# Designing a minibinder against a YbaB/EbfC family protein

An exposed strand edge beside a hydrophobic helix poses two chemical problems at once. The strand offers backbone hydrogen bonds that demand precise alignment, while the helix offers greasy side chains that must be covered by something of matching shape. Such a site, with acidic residues along the strand, is found on our target, a YbaB/EbfC family DNA-binding protein from Nonomuraea deserti. All structures and outcomes here come from a structural model, so they are plausible predictions that no experiment has checked.

Target sequence: MAVSEPDAAIGRLESLTGTGESPGGRARAVVSAGGLVEEISLGPRAMRMTSQELTAEVLAAVEGARTDERRKAQQVMSEALGEAIAPDELDPDKVAARLARMLASVEALRPSGQV

Starting binder, 72 residues: MNFEDLSPAAQEFYREREGLVSLLRAILKGQGVSDDDIDDAVRVFLEERAKNPDATIIIRVRDGRIFVEVEN

Co-folded model of the target and the binder:
């Protein structure tokens, strides 16, 4: 294969996790690449909340985890672009095209319809 | 899910937590977990919550499999 840096970045993206907690710390979530939920944890105080409150806590934890994963993925992509492009070849069109391609790959991993 | 198979305490927790159960089912189904596995995981979650009111209960998904764990 002629280019290994995009493959290495994809591997780093696939191994990332994001973590989120609800504001009260009663619900916690971990997501992996594409926002897939790997873990939902509910502490004892979570079970004394109303169903509506608890649902909101879980959604907040999942959303927080997805935001955290997305932020880490953006950092991986930023580092990969810097490594793939020599400092004296900062052509804006080339950088933009490479970023768009990497972003499209990350978007394809995400579940549709999520918040 | 077979509601009748739940203990009375778990049935009561389920009635009080229908919204949460619906959300958990939706998340798991959206990840391709089978309805049977989801039903089993929800049942275990409800029963463990009923037995362990002071514990943290963790639902994990790995390779399309669900694990329900209790953490003191």
């Amino acid at each position: 294969m002629a280019v290994s840096e995009p493959d290495a970045a994809i591997g780093r993206l696939e191994s990332l996790t994001g973590t989120g907690e609800s504001p009260g710390g009663r619900a916690r979530a971990v997501v992996s690449a594409g926002g897939l939920v790997e873990e939902i944890s509910l502490g004892p105080r979570a079970m004394r909340m109303t169903s509506q409150e608890l649902t909101a806590e879980v959604l907040a934890a999942v959303e927080g985890a997805r935001t955290d994963e997305r932020r880490k993925a953006q950092q991986v992509m930023s580092e990969a672009l810097g490594e793939a492009i020599a400092p004296d070849e900062l052509d804006p069109d080339k950088v933009a095209a490479r970023l768009a391609r990497m972003l499209a790959s990350v978007e394809a991993l995400r579940p549709s319809g999520q918040v | 899910m077979n509601f009748e198979d739940l203990s009375p305490a778990a049935q009561e927790f389920y009635r009080e937590r229908e919204g949460l159960v619906s959300l958990l089912r939706a998340i798991l189904k959206g990840q391709g977990v089978s309805d049977d596995d989801i039903d089993d995981a929800v049942r275990v979650f409800l029963e463990e919550r009923a037995k362990n009111p002071d514990a943290t209960i963790i639902i994990r998904v790995r390779d399309g499999r669900i694990f329900v764990e209790v953490e003191n």

In the starting design, binder Ile57, Ile59 and Val61 pair through their backbones with target Leu42, Ile40 and Glu38. The binder's first helix lies across target Ser51, Leu54, Thr55, Val58 and Leu59, and its second helix meets target Leu42 and Met47. Each variant is built from the reference, meaning the best design so far, and compared with it.

## 1. R17N

The binder is altered by R17N, and its predicted grip on the target tightens. In the first helix, Arg17 hydrogen-bonds to the backbone of target Met47 and Met49 and rests against target Ser51. Asn17 only grazes target Ser51 and Leu54, and binder Arg49 also loses contact with target Met47.

The contacts alone do not explain the gain. Possibly a long, charged side chain costs more to confine here than its hydrogen bonds repay. This variant becomes the reference.

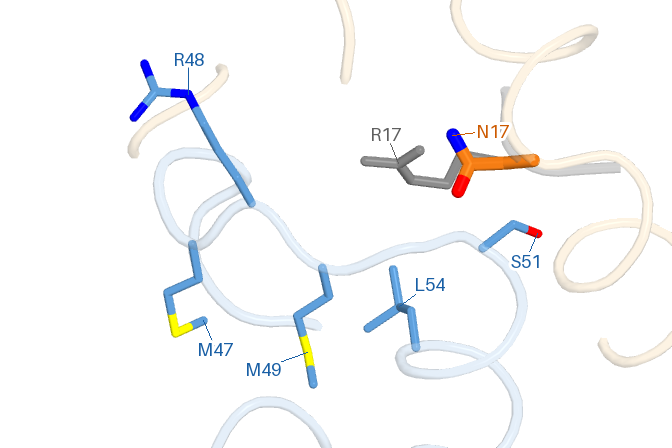
R17N near target Met47, Arg48, Met49, Ser51 and Leu54, with the old side chain in gray, the new one in orange and target residues in blue. Only one of the repeated predictions is pictured each time, with dashes for its possible hydrogen bonds; some don't hold up in repeat predictions, and the text doesn't count them.

## 2. F13D, L23I, I27M, I59T

Consider F13D, L23I, I27M and I59T, which together worsen predicted binding. Ile23 keeps target Thr55 and Leu59 but misses Val58, which Leu23 reaches. Met27 trades target Val37 for Val62, and binder Leu24 comes away from target Ile40. Thr59 preserves the strand pairing, while Asp13 gives up a faint contact with target Arg45.

Poorer coverage of the hydrophobic surface is a plausible cause, though no single change can be blamed. The reference stands.

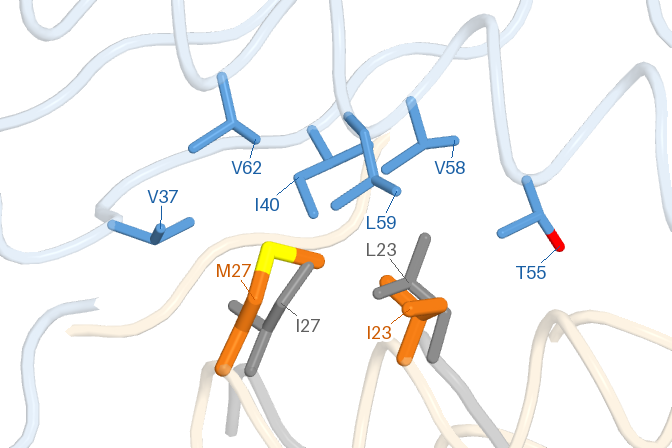
I27M and L23I beside target Val37, Ile40, Thr55, Val58, Leu59 and Val62.

## 3. L24R

Between L24R and the reference, the predicted binding advantage goes to the reference. Leu24, in the first helix, lies against target Ile40, whereas Arg24 finds no lasting partner. New contacts from binder Leu28 to target Val37 and from binder Arg49 to target Met47 do not compensate. The likely trouble is an unpaired charge beside a hydrophobic patch, and Leu24 stays.

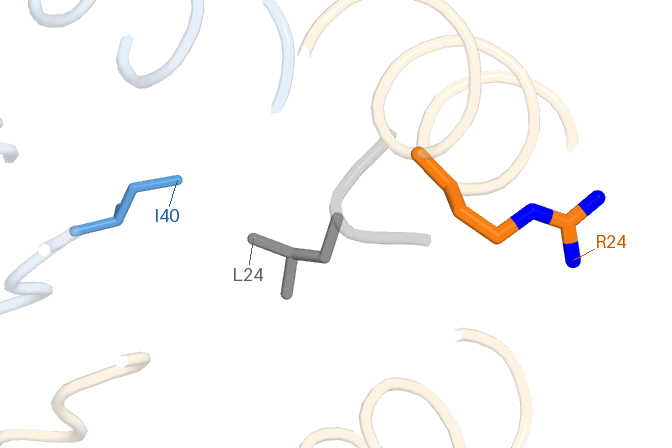
L24R next to target Ile40.

## 4. F45V, R49W, I57W, R60K

Here is what F45V, R49W, I57W and R60K do to this binder: they lower its predicted affinity. In the second helix, Val45 no longer reaches target Leu42 as Phe45 does. Trp49 spreads over target Leu42, Met47 and Leu54, but gives up the arginine's hydrogen bond to the backbone of target Gly43. On the strand, Trp57 keeps its backbone pairing, and Lys60 touches target Glu39 without the former salt bridge.

The tryptophan's added coverage apparently fails to offset the costs of the set, which is dropped.

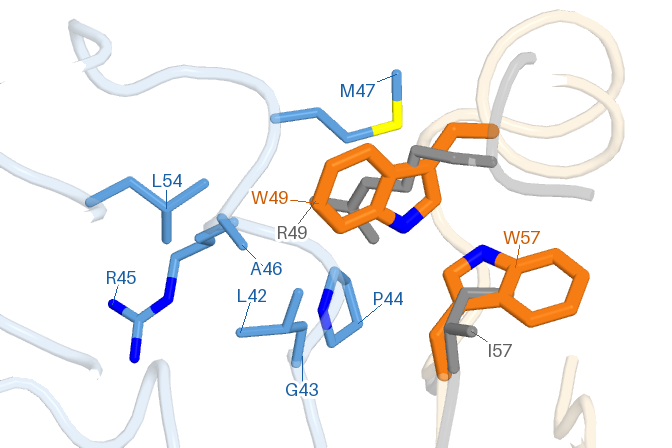
R49W and I57W with target Leu42, Gly43, Pro44, Arg45, Ala46, Met47 and Leu54.

## 5. L20F, L23Y, V61I, F67T

If L20F, L23Y, V61I and F67T are made, the binder is expected to bind better. Leu20 leans on target Leu54, whereas Phe20 spans Leu42, Leu54 and Val58, bridging the target's strand and helix. Its backbone hydrogen bond moves from target Thr55 to Ser51. Tyr23 covers the same target residues as Leu23, and Ile61 adds a contact with target Val37. Position 67 stays clear of the target.

Fuller hydrophobic packing probably accounts for the gain, even though binder Leu24 and Ile27 lose touch with target Ile40. The credit belongs to the group, and all four changes enter the reference.

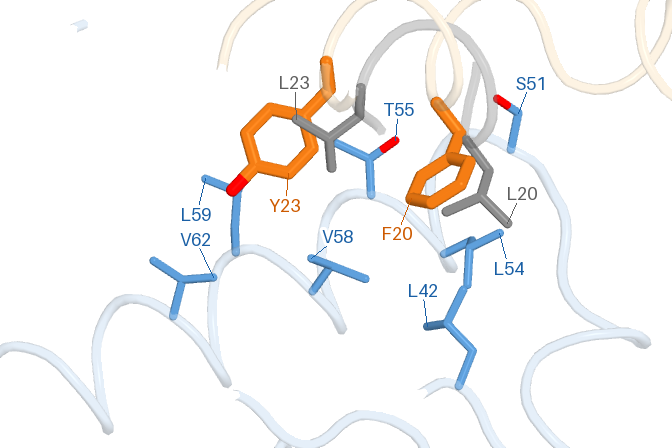
L20F and L23Y against target Leu42, Ser51, Leu54, Thr55, Val58, Leu59 and Val62.

## 6. Q31N

Predicted affinity for the Q31N variant stays about the same. Gln31 touches target Leu36 and Val37 and hydrogen-bonds to the backbone of the latter. The shorter Asn31 keeps only Leu36, while binder Ile27 regains target Ile40. Either the hydrogen bond is worth little or the recovered packing offsets it. The reference keeps Gln31.

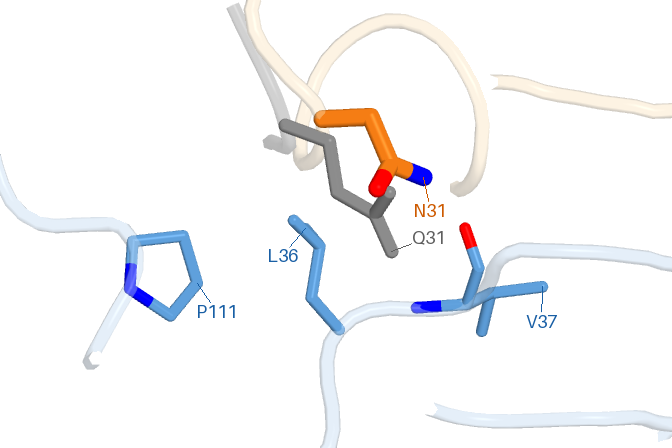
Q31N near target Leu36, Val37 and Pro111.

## 7. P53A, D54Y, I61F

With P53A, D54Y and I61F, the binder's modelled grip loosens. Loop positions 53 and 54 only skim the target around Pro44, before and after. Phe61 retains the backbone bond to target Glu38 but loses Ile61's contact with target Val37. A ring may fit this spot less well than a compact branched chain, although removing the proline could also unsettle the loop. The changes are discarded.

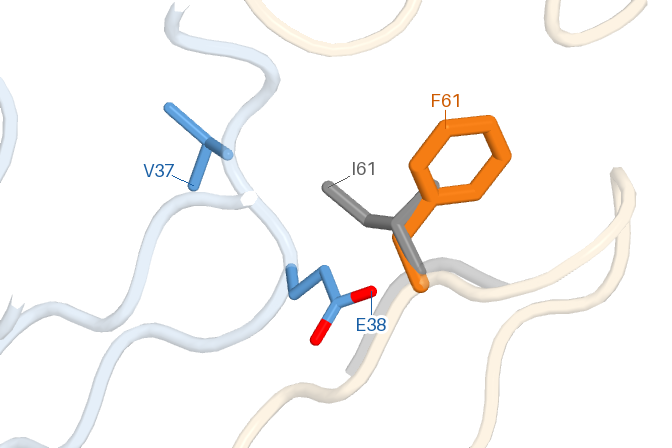
I61F beside target Val37 and Glu38.

## 8. R49Q, A55I, R60Q

Now take R49Q, A55I and R60Q, which leave predicted binding essentially alone. Gln49 rests on target Met47 as the arginine does, and loop residue Ile55 remains as peripheral as Ala55. Gln60 replaces the salt bridge to target Glu39 with a hydrogen bond and side-chain contact. A neutral donor thus seems an adequate partner for this glutamate. The reference is unchanged.

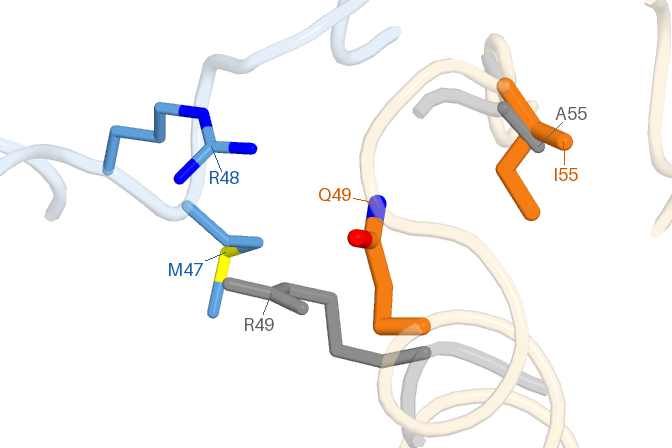
R49Q and A55I near target Met47 and Arg48.

## 9. A9E

A9E against the reference is a tie in predicted binding. Neither alanine nor glutamate at this early position in the first helix engages the target, so the added charge presumably sits in water. Ala9 remains.

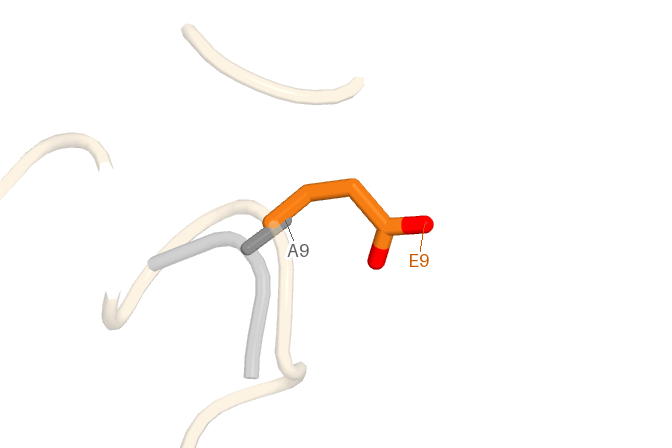
A9E, with no target residue close enough to be drawn.

## 10. E16L, K29L, G32H, R49F

Together, E16L, K29L, G32H and R49F keep computed affinity roughly where it is. Leu16, like Glu16, just brushes target Ser51, and positions 29 and 32 stay off the target. Phe49 takes over the contact with target Met47. Contacts appear elsewhere, including binder Phe13 with target Leu54, but bring no clear benefit. Added hydrophobicity seems to achieve little when it covers no new target surface, and none of these changes is kept.

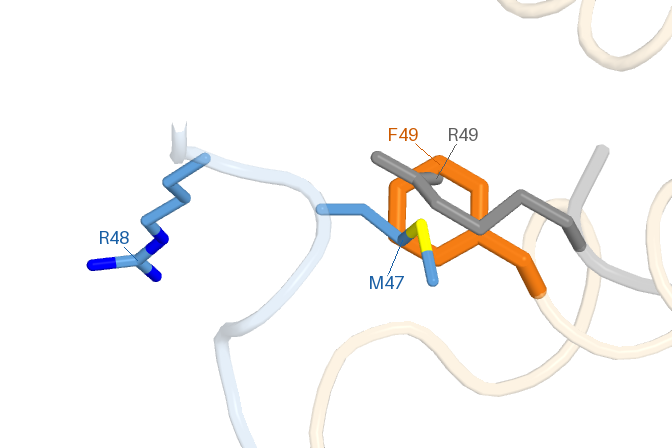
R49F beside target Met47 and Arg48.

## 11. F20E, R49L, P53F, I61Y

If F20E, R49L, P53F and I61Y are introduced, the binder is predicted to bind far worse. The model cannot place this variant reliably, so its new contacts cannot be read.

In the reference, Phe20 sits among target Leu42, Leu54 and Val58, where a carboxylate would shed water without finding a countercharge. That makes F20E the leading suspect, but Ile61 beside target Val37 is also replaced, as are Arg49 and Pro53 near target Met47. The reference holds.

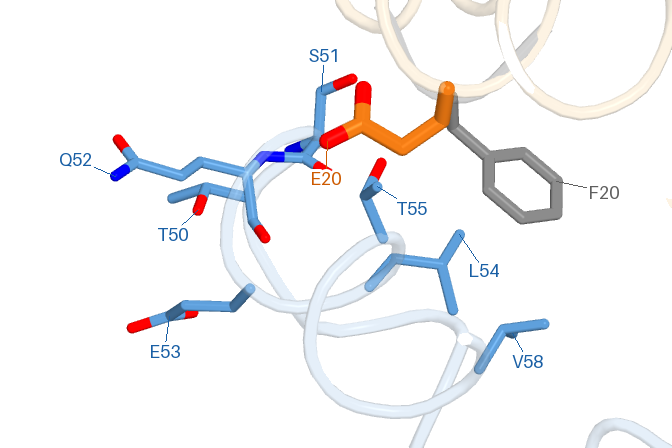
F20E, with the variant laid onto the earlier design's pose, near target Thr50, Ser51, Gln52, Glu53, Leu54, Thr55 and Val58.

## 12. D5E, N17M, V44A

Predicted affinity for the variant with D5E, N17M and V44A goes up. Asn17 touches target Ser51, and the longer Met17 extends to Thr50 as well. Positions 5 and 44 make no lasting target contact, but binder Phe45, next to the new alanine, gains target Met47.

Methionine may suit position 17 by offering reach without arginine's charge, though an indirect effect of the other changes is possible. All three are carried into the new reference.

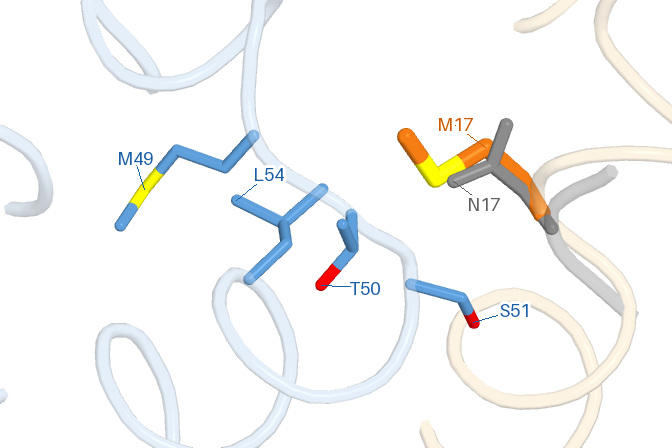
N17M with target Met49, Thr50, Ser51 and Leu54.

## 13. F13M, T56I, I59M, I61R

The binder receives F13M, T56I, I59M and I61R, and its predicted hold weakens. Met13 loses a slight contact with target Met47, and Ile56 shifts from target Gly43 to Pro44. Met59 adds side-chain contact with target Ile40, while Arg61 exchanges target Val37 for a salt bridge to Glu38. Elsewhere, binder Met17 loses target Thr50 and binder Phe45 loses target Met47.

An exposed salt bridge may be poor payment for lost packing. The variant is set aside.

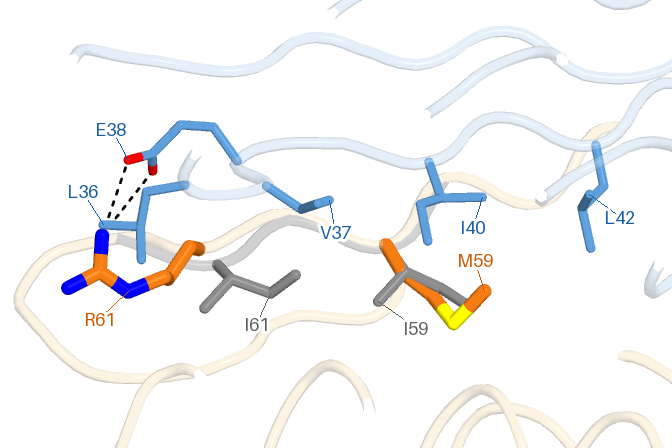
I61R and I59M along target Leu36, Val37, Glu38, Ile40 and Leu42.

## 14. F20Q, I59L, I61L, R62H

Consider next F20Q, I59L, I61L and R62H, which sharply worsen predicted binding. Gln20 touches target Ser51 and Leu54 but leaves Leu42 and Val58, and binder Met17 and Gly19 lose their hold around target Ser51. Leu59 and Leu61 keep their backbone pairing, yet Leu61 misses target Val37. His62 lacks the salt bridge that Arg62 makes with target Glu38.

As with glutamate, a polar residue at position 20 accompanies a large loss, suggesting a need for hydrophobic bulk, although neither is tested alone. The reference is retained.

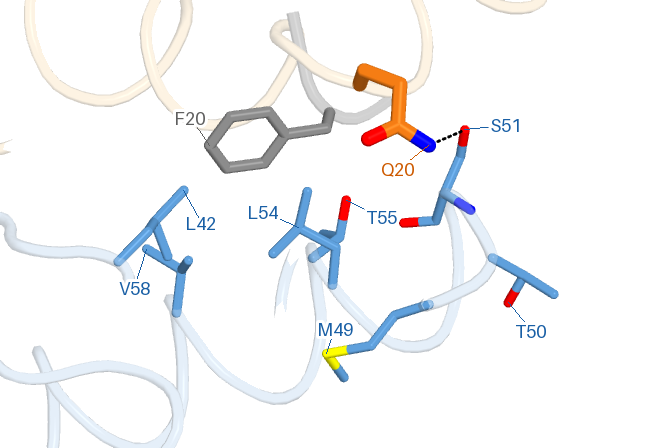
F20Q among target Leu42, Met49, Thr50, Ser51, Leu54, Thr55 and Val58.

## 15. F13L, Y23L, Q31N, R62P

Comparing F13L, Y23L, Q31N and R62P with the reference, predicted binding strongly favors the reference. Leu23 touches the same target residues as Tyr23, and here Asn31 keeps the glutamine's contacts. Leu13 slips off target Met47, and binder Met17 loses target Thr50. Pro62 gives up the salt bridge to target Glu38.

These differences only partly explain so large a drop. Proline lacks a backbone NH and may distort the binder's pairing strand, and the smaller Leu23 may cover its patch less fully. Nothing is carried forward.

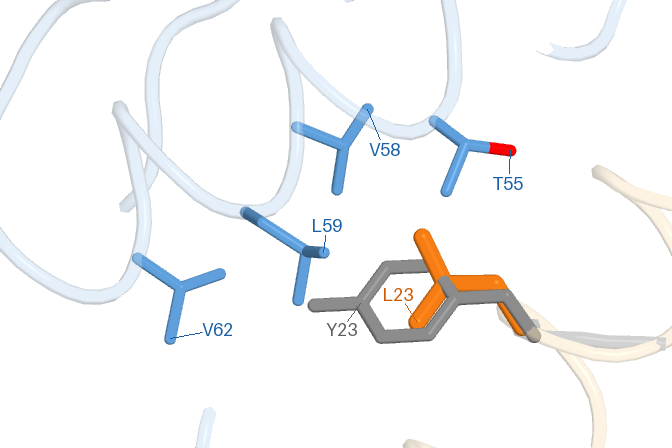
Y23L against target Thr55, Val58, Leu59 and Val62.

## 16. Q31M, F45Q, I61V

The combined effect of Q31M, F45Q and I61V is a much lower predicted affinity. Met31 touches target Val37 and Glu38 but loses Leu36 and the hydrogen bond. Gln45 hardly reaches target Leu42 and leaves Met47, both of which Phe45 covers. Val61 loses target Val37, and binder Arg49 no longer hydrogen-bonds to target Met47. Weakening both ends of the site at once plausibly explains the size of the loss, and the reference stays.

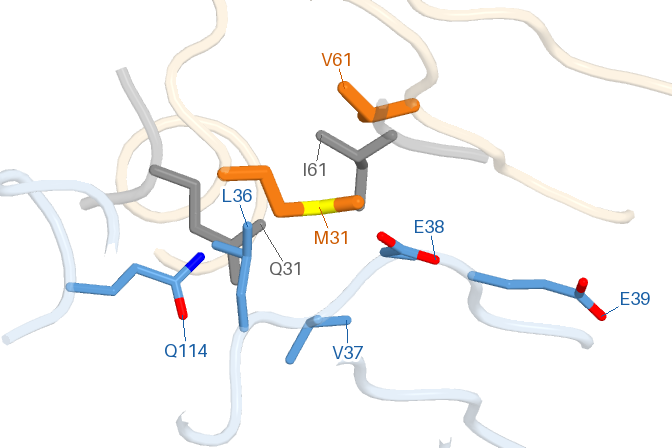
Q31M and I61V near target Leu36, Val37, Glu38, Glu39 and Gln114.

## 17. F45M

If F45M is made, the binder is expected to bind about equally well. Met45 keeps target Met47, though it gives up Leu42. Set beside the valine and glutamine variants, this suggests that a sizeable nonpolar side chain matters here more than a ring as such. The reference keeps Phe45.

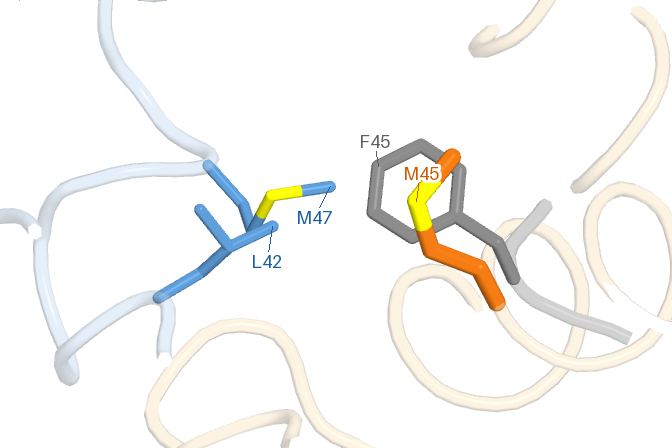
F45M beside target Leu42 and Met47.

## What the target wants from a binder

The best design is variant 12, which carries D5E, R17M, L20F, L23Y, V44A, V61I and F67T relative to the start. It is predicted to bind far better than the starting binder, with a confidently modelled interface.

Final binder: MNFEELSPAAQEFYREMEGFVSYLRAILKGQGVSDDDIDDAVRAFLEERAKNPDATIIIRIRDGRITVEVEN

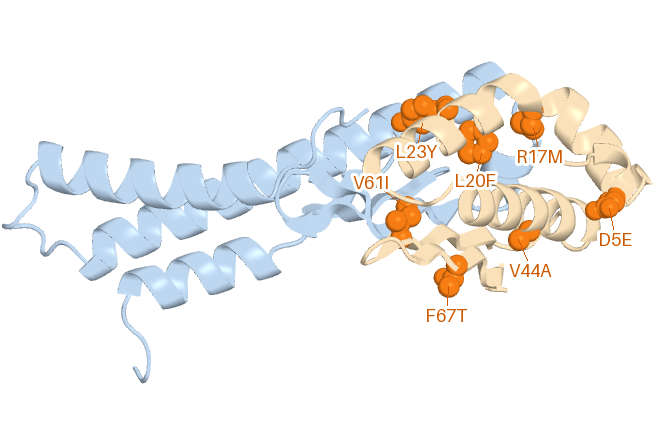
The whole final complex, with the target in pale blue, the binder in pale orange and side chains that differ from the start as orange spheres.

The predictions favor a paired strand backed by close hydrophobic packing. Binder positions 57, 59 and 61 supply backbone bonds to target Leu42, Ile40 and Glu38, and isoleucine at 61 also reaches target Val37. From the first helix, Phe20 spans target Leu42, Leu54 and Val58, Tyr23 covers target Thr55, Val58 and Leu59, and the uncharged Met17 lies along target Thr50 and Ser51. Binder position 45 suits phenylalanine or methionine against target Met47.

Around this core, the predictions allow more latitude: glutamine or asparagine at binder position 31, arginine, glutamine or phenylalanine at 49, and arginine or glutamine at 60, facing target Glu39. Binder Arg62, paired with target Glu38, looks worth keeping.

The clearest thing to avoid is arginine at binder position 24. On the weaker evidence of combined changes, the predictions also disfavor polar residues at 20, small or polar ones at 45, replacements for Ile61, and proline in the pairing strand.